How can a binder grip a surface that puts a positive charge, an aromatic ring and bare loop backbone side by side? This site on a bacterial acylphosphatase has all three, along with polar groups on a helix, and each calls for different chemistry. The binder is a nanobody, whose three variable loops are CDR1, CDR2 and CDR3.

Target sequence: MKTMHAIVSGRVQGVGFRFFVENKASSLGLKGWVRNLRSGQVEVLATGKQEDLENLRHALGSGPPLSHVADLEVDWDSPPSQDSFHTRPTA

Starting nanobody: EVQLVESGGGLVQPGGSLRLSCAASRFLSDSVKMYWVRQAPGKGLEWVSEINLGDGTTKYPDSVKGRFTISRDNAKNTLYLQMNSLRPEDTAVYYCAAGDADEEPTPEYLLAYRGQGTLVTVSS

Predicted starting complex, target first:
């Protein structure tokens, strides 16, 4: 079990990005959350098997239709989440 | 990945009623809004109903207000559209769609997150 923390930049708000992430992460059985940031970015925290996290990371790089992912920053230093994957309020 | 499957369309006389169903392949969270939209022949998409899964708020355009009712059954993971007092201008393919609750959908957005549709024909 590992924990991935990601910051997604580009045209990633207003395009259904959180719904896309929540669907993908839940289908992979991942724990964690997604939220919009007031900076215009999307933030994701996901806990699960390495293979599933890599699948999520690949999906984040593509994004849903109408999005444009200009940058994806990933780190592995965050504490794990035990919560079912969900959307959090904008921060 | 969530799959949305619409059903319940058919041929109905003016003044009649139909109930459409939208089955989701898995439970949708409180951060989601669900929509019914329709496309009449040769026309663009028109939204006809919306429900916020978080607070249960519903909205309708004037063209269907009082005649159409959106609802859901969380136990069956199903969205419904009850259509009463149907008119010939309600003839269309009806789609359900989903998205983030705090976003304003565009037609392109709704097309990206919709099912395959179900045809409703209102004719004498």
């Amino acid at each position: 079990m590992k924990t991935m923390h990601a910051i997604v930049s580009g045209r990633v708000q207003g395009v259904g990005f959180r719904f896309f992430v929540e669907n993908k992460a839940s289908s992979l059985g991942l724990k964690g959350w997604v939220r919009n940031l007031r900076s215009g970015q999307v933030e994701v925290l996901a806990t699960g098997k390495q293979e599933d996290l890599e699948n999520l990371r690949h999906a984040l790089g593509s994004g849903p239709p109408l999005s444009h992912v200009a940058d994806l920053e990933v780190d592995w230093d965050s504490p794990p989440s035990q919560d079912s994957f969900h959307t959090r309020p904008t921060a | 990945e969530v799959q949305l499957v619409e059903s319940g369309g058919g041929l109905v006389q003016p003044g009649g009623s139909l109930r459409l169903s939208c089955a989701a392949s898995r439970f949708l969270s409180d951060s989601v809004k669900m929509y019914w939209v329709r496309q009449a022949p040769g026309k663009g998409l028109e939204w006809v109903s919306e429900i916020n899964l978080g607070d249960g708020t519903t909205k309708y355009p004037d063209s269907v207000k009082g005649r159409f009712t959106i609802s859901r059954d969380n136990a069956k993971n199903t969205l419904y559209l009850q259509m009463n007092s149907l008119r010939p201008e309600d003839t269309a393919v009806y789609y359900c769609a989903a998205g983030d609750a705090d976003e304003e959908p565009t037609p392109e957005y709704l097309l990206a997150y919709r099912g395959q549709g179900t045809l409703v024909t209102v004719s004498s």

All structures and binding effects here are computed; none are measured. Numbering runs sequentially along each chain, without an antibody scheme. Each step makes replacements in the best design so far and is compared with it.

## Step 1: D102P

What does D102P do in CDR3?

Prediction: It is strongly deleterious. Binder D102 forms a salt bridge with target R18, and with proline no reliable binding pose emerges. Proline removes the charge and constrains the backbone, and either could be responsible.

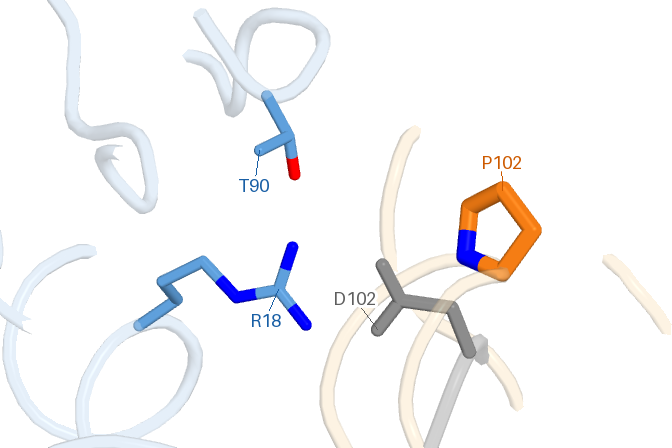
D102P beside target R18 and T90, with the old side chain gray, the new one orange and target residues blue. Here and below, any dashes link polar atoms that lie close in one sampled model; the text goes by what most predictions agree on, which may be fewer bonds.

## Step 2: Y109F

Does removing a CDR3 hydroxyl with Y109F matter?

Prediction: Binding is essentially unchanged, so Y109 stays. Tyrosine rests against target V15 and G16, whereas phenylalanine meets G16, F19 and P64. Binder E1 and T106 also gain contacts, without net benefit. The hydroxyl seems dispensable.

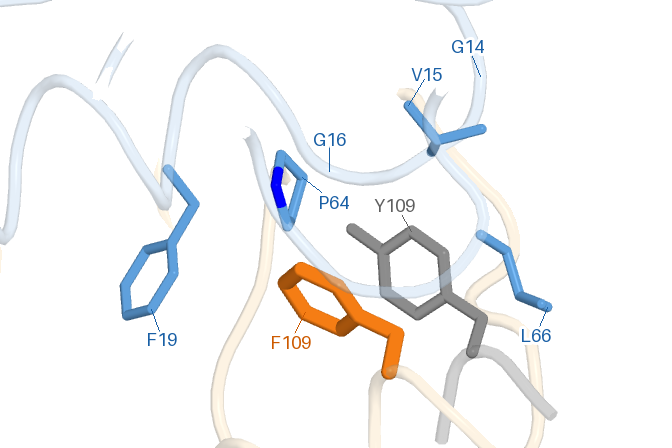
Y109F among target V15, G16, F19 and P64.

## Step 3: S31A/A98K

How does S31A/A98K, spanning CDR1 and CDR3, fare?

Prediction: The pair is computed to be very unfavorable, leaving the pose uncertain. Alanine cannot make the hydrogen bonds from binder S31 to target E22 and T87. Lysine puts a long, charged chain where little A98 touches target F19. Either could hurt.

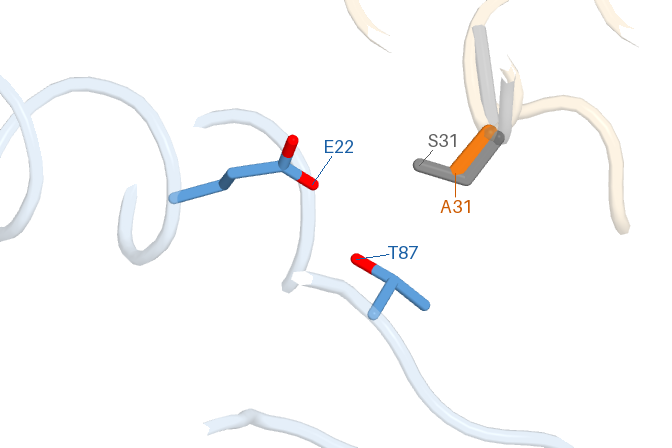
S31A overlaid on the earlier pose, with target E22 and T87.

## Step 4: D102E/E103R

What if D102E/E103R lengthens one CDR3 acid and reverses its neighbor's charge?

Prediction: Binding is sharply reduced, with no dependable pose. Both original acids pair with target R18, and binder E103 also hydrogen-bonds to the backbone of target G14 and G16. An incoming arginine plausibly repels R18, though its effect is not isolated.

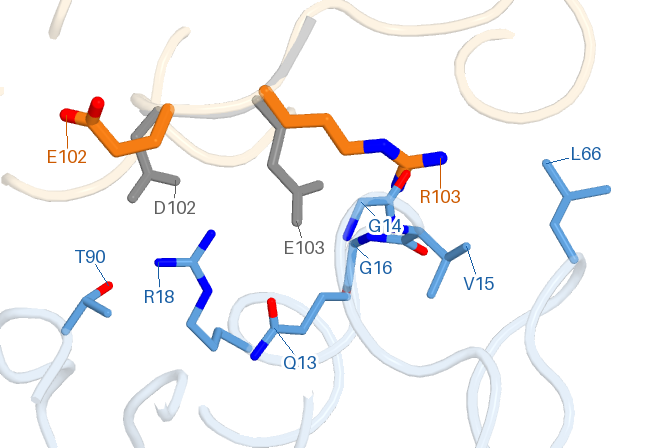
D102E/E103R overlaid on the earlier pose, near target G14, G16 and R18.

## Step 5: D102Y

How does an aromatic replacement, D102Y, compare?

Prediction: The effect is negative. Tyrosine lies against target T87, R88 and P89 but gives up the R18 salt bridge. Binder D100 also loses its hydrogen bonds to the backbone of target R18 and F19. The new packing apparently cannot repay these losses.

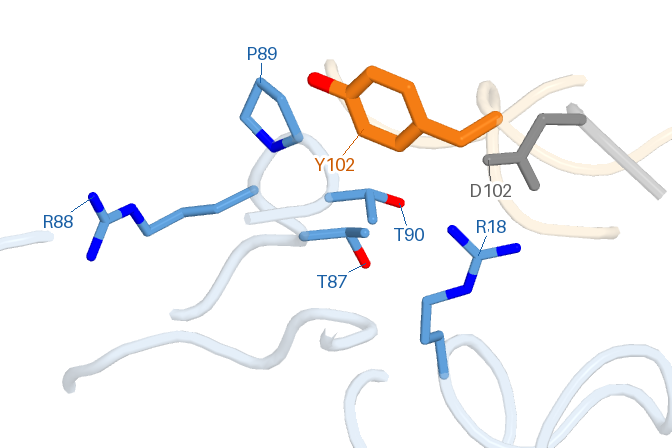
D102Y with target R18, T87, R88 and P89.

## Step 6: R26W/E103L/Y109V

What comes of three hydrophobic replacements, R26W/E103L/Y109V?

Prediction: The variant is expected to bind far worse and cannot be placed reliably. Beforehand, R26 in CDR1 hydrogen-bonds to target N23, and binder Y109 covers target V15 and G16. Leucine cannot reproduce the salt bridge or hydrogen bonds of binder E103, but all three changes may contribute.

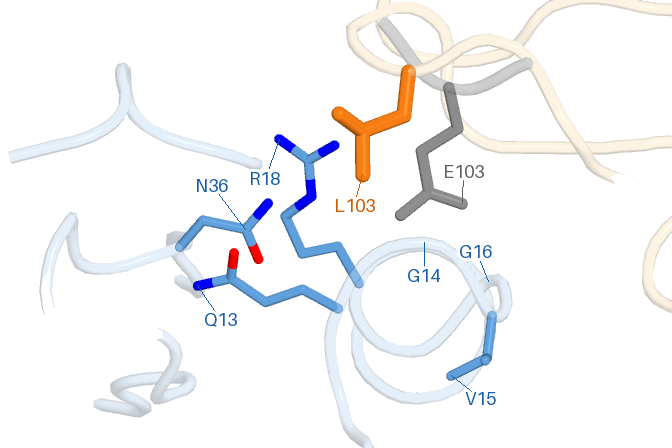
E103L near target G14, G16 and R18.

## Step 7: G99K/D102N/Y109F

How does CDR3 respond to G99K/D102N/Y109F?

Prediction: The combination is highly deleterious, and its pose is unresolved. Binder G99 only grazes target F19, and lysine may not fit there, while N102 lacks the charge that pairs with target R18. Since Y109F alone is neutral, suspicion falls on these two.

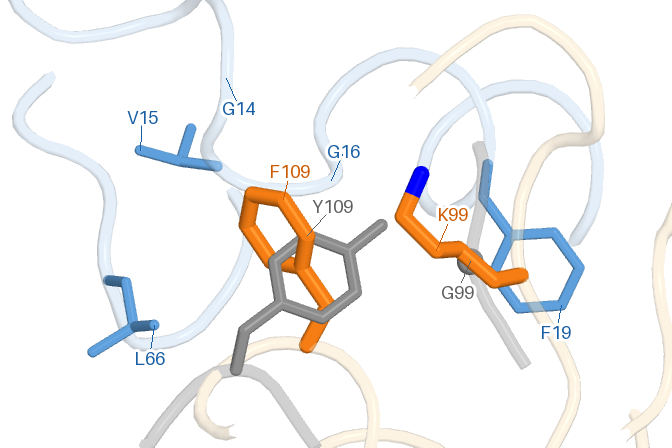
G99K/Y109F with target V15, G16, F19 and L66.

## Step 8: A101D/E103D/E108A

What happens when A101D/E103D/E108A rearranges the CDR3 acids?

Prediction: Binding is improved, making this the best design so far. The shorter D103 keeps the salt bridge to target R18 and the hydrogen bond to G16, losing the one to G14. Binder position 101 makes no lasting contact, and 108 only brushes target L66, before and after. These contacts neither explain the gain nor single out a replacement.

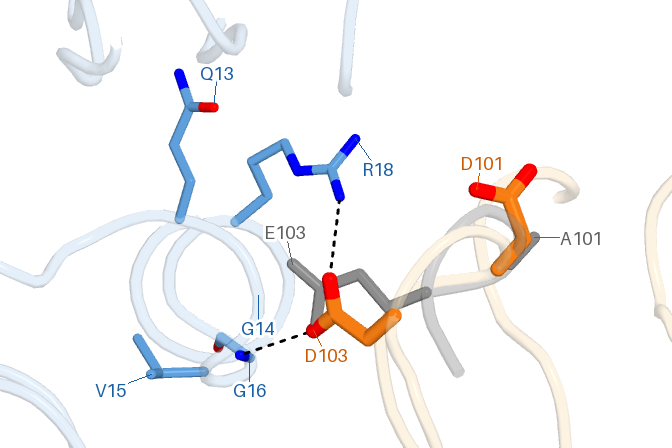
A101D/E103D with target G14, G16 and R18.

## Step 9: R26Q

What is the effect of R26Q in CDR1?

Prediction: It is beneficial and is carried forward. Arginine hydrogen-bonds to target N23 and leans on N23 and S26, whereas glutamine hydrogen-bonds to the N23 backbone. Arginine has no salt bridge here, so a shorter, neutral donor may suit this stretch of helix better.

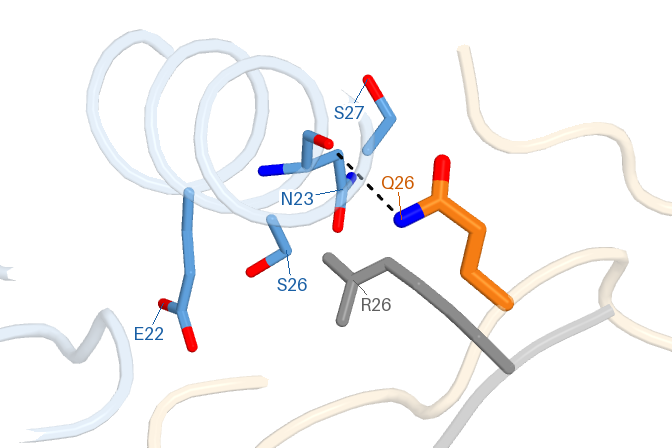
R26Q beside target N23 and S26.

## Step 10: D100N/A108E

Where does D100N/A108E, which moves a CDR3 charge, lead?

Prediction: The effect is strongly negative, with no trustworthy pose. Binder D100 touches target G16, hydrogen-bonds to the backbone of R18 and F19, and forms a salt bridge with R18. Asparagine removes that charge, while glutamate returns near hydrophobic target L66. Their effects cannot be separated here.

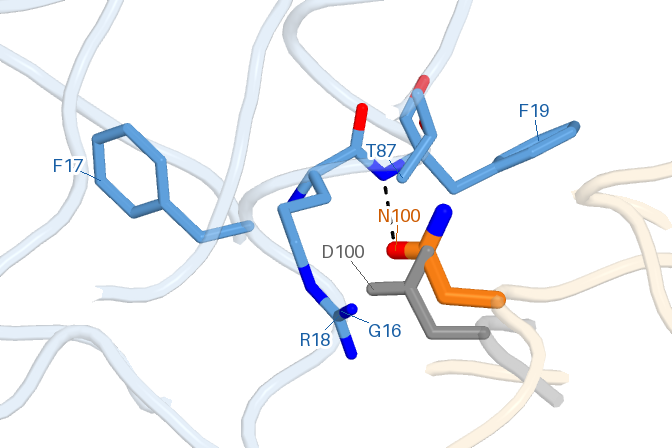
D100N near target G16, R18 and F19.

## Step 11: T57S/D100N

And T57S/D100N, which involves CDR2?

Prediction: Binding is greatly reduced, and the pose is again uncertain. Binder T57 has no persistent target contact. That suggests N100 is poorly tolerated in this version of CDR3, although serine could act indirectly.

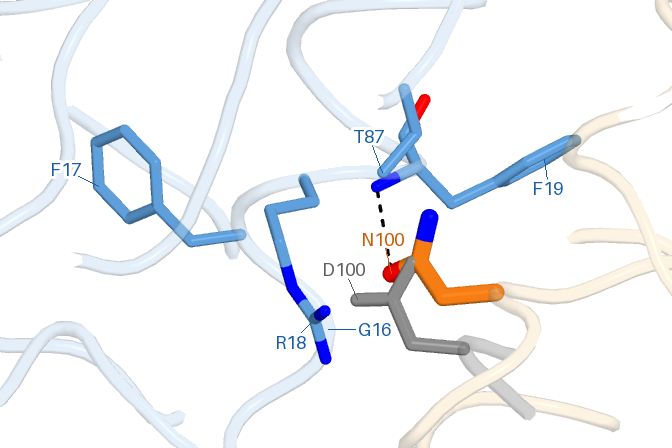
D100N with target R18, F19 and T87.

## Step 12: T57S/D100N/A108E

What do T57S/D100N/A108E do together?

Prediction: They are computed to be very unfavorable. This time a pose emerges, in which N100 keeps the hydrogen bond to target F19 and adds one to T87, but loses both the salt bridge and the hydrogen bond to R18. Binder positions 57 and 108 remain peripheral. The R18 losses may contribute, without necessarily explaining so large a drop.

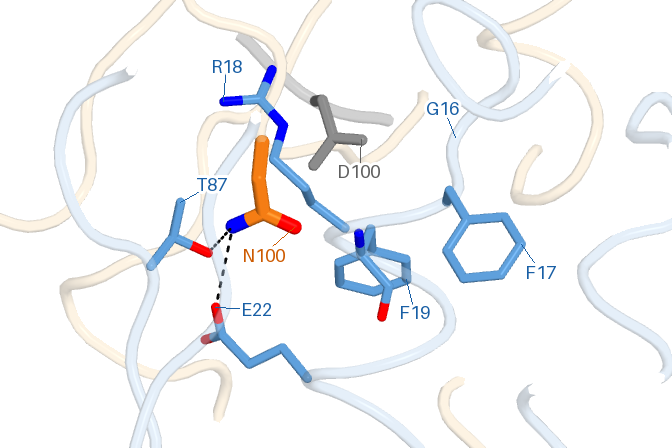
D100N among target R18, F19, E22 and T87.

## Step 13: V32Y/A98I/D100E

What follows from enlarging three side chains with V32Y/A98I/D100E?

Prediction: The design is expected to bind much worse, and no convincing pose appears. V32 in CDR1 and A98 and D100 in CDR3 all press against target F19, so their combined growth may crowd its ring.

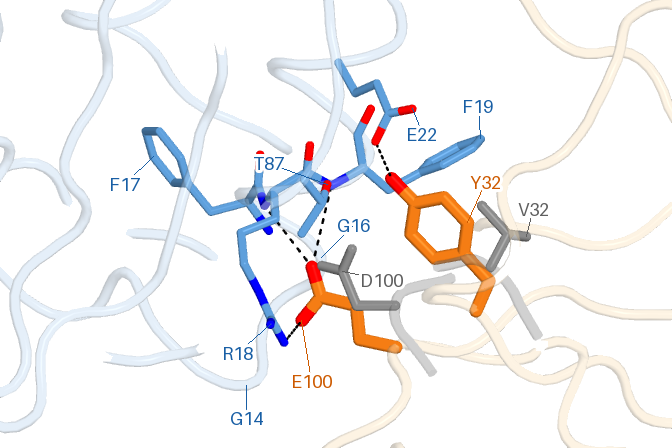
V32Y/D100E around target R18, F19 and E22.

## Step 14: D102E/Y109K

How does the CDR3 pair D102E/Y109K perform?

Prediction: It is severely deleterious, with no settled pose. Binder Y109 now lies against target V15, G16 and L66, a largely nonpolar patch that probably suits lysine poorly. Lengthening binder D102 may also misalign its salt bridge to target R18.

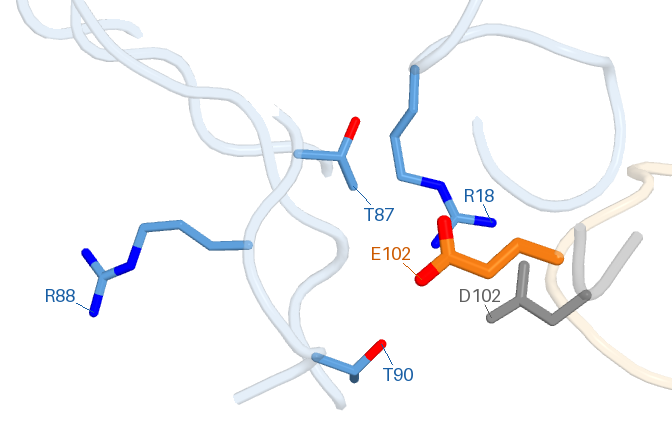
D102E near target R18, T87 and R88.

## Step 15: D100N/D101A

What about removing two adjacent CDR3 charges with D100N/D101A?

Prediction: The effect is positive, and both replacements are kept. N100 touches target R18 and F19 and hydrogen-bonds to the F19 backbone, without aspartate's salt bridge. Binder position 101 still has no stable contact, while Q26 gains packing against target N23.

The charge at 100 therefore appears dispensable. Every earlier N100 variant carries D101, so this neighbor may decide whether asparagine fits, perhaps through loop shape. Neither replacement is tested alone.

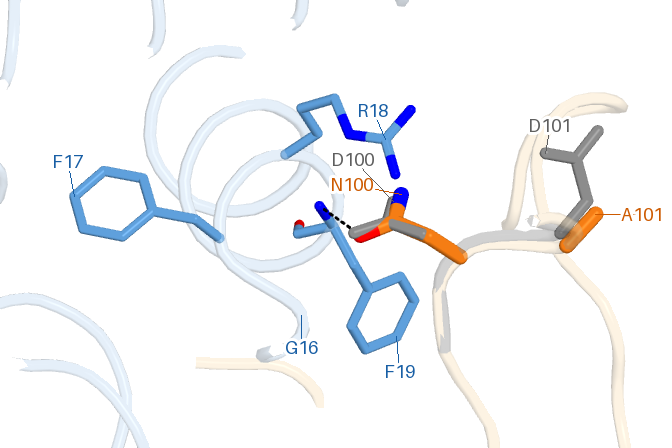
D100N/D101A with target G16, R18 and F19.

## Step 16: L28V/S29I/A98I

How do the beta-branched replacements L28V/S29I/A98I fare?

Prediction: Binding is heavily reduced, and the nanobody has no clear placement. Binder L28 and A98 contact target F19, and branching near the backbone may spoil that fit. Isoleucine also cannot supply the hydrogen bond from S29 in CDR1 to target E22.

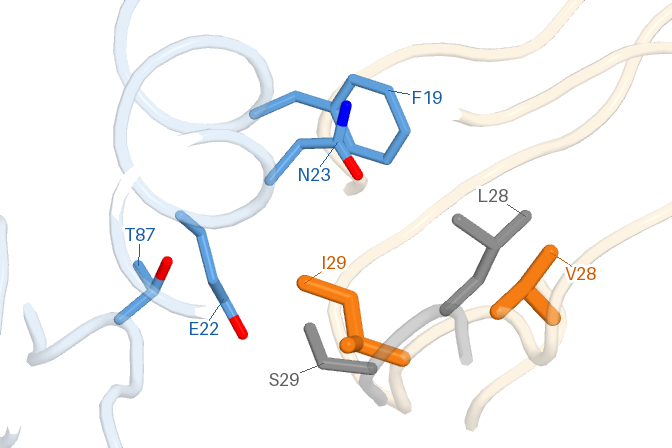
L28V/S29I beside target F19 and E22.

## Step 17: Q26L/L28S

What if Q26L/L28S swaps polar and nonpolar character within CDR1?

Prediction: The swap is computed to be unfavorable and is not kept. L26 loses glutamine's hydrogen bond and scarcely reaches target N23, while S28 loses leucine's contact with target F19. Both losses plausibly count.

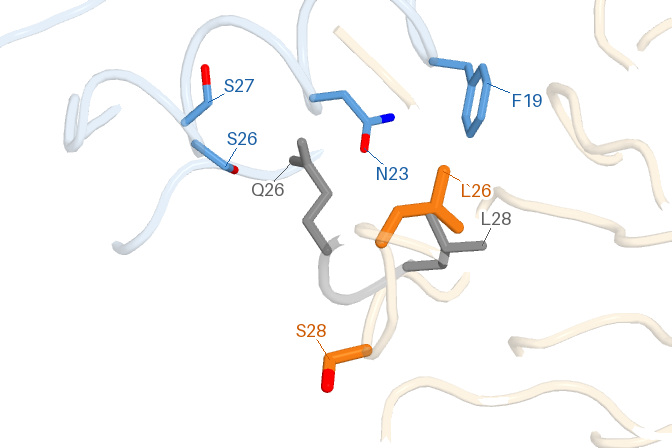
Q26L/L28S near target F19 and N23.

## What this target wants

The best design overall comes from step 15. It carries R26Q/D100N/E103D/E108A, has a confidently modelled interface, and is predicted to bind far better than the starting nanobody.

Final sequence: EVQLVESGGGLVQPGGSLRLSCAASQFLSDSVKMYWVRQAPGKGLEWVSEINLGDGTTKYPDSVKGRFTISRDNAKNTLYLQMNSLRPEDTAVYYCAAGNADDEPTPAYLLAYRGQGTLVTVSS

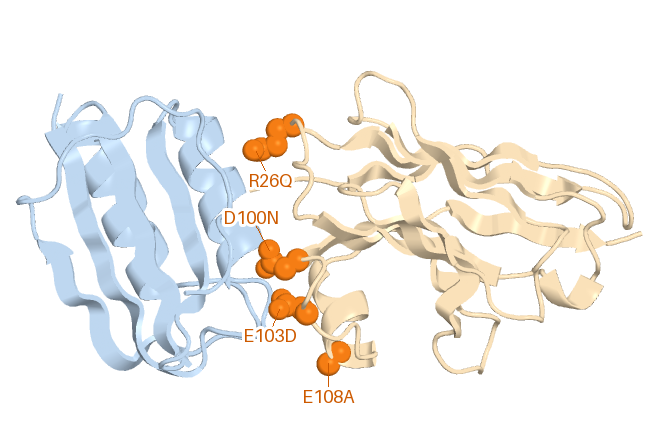
The final complex, with the target pale blue, the binder pale orange and side chains that differ from the start as orange spheres.

The predictions favor surrounding target F19 with modest nonpolar side chains: binder V2, L28, V32 and A98. For target R18 they favor the acids D102 and D103, with the latter also accepting a backbone hydrogen bond from target G16. Binder position 100 suits a short polar side chain, with asparagine favored only alongside A101.

Along the target helix, the preferred partners are neutral hydrogen-bonders: binder Q26 for target N23, and binder S29 and S31 for target E22. Aromatic rings at binder 109 and 113 cover the target loops around V15 and L66, and phenylalanine serves about as well as tyrosine at 109.

The predictions disfavor giving up D102. On the less direct evidence of combined replacements, they also argue against positive charges at binder 98, 99, 103 or 109, extra bulk around target F19, shortening L28, and removing the hydroxyls at 29 and 31.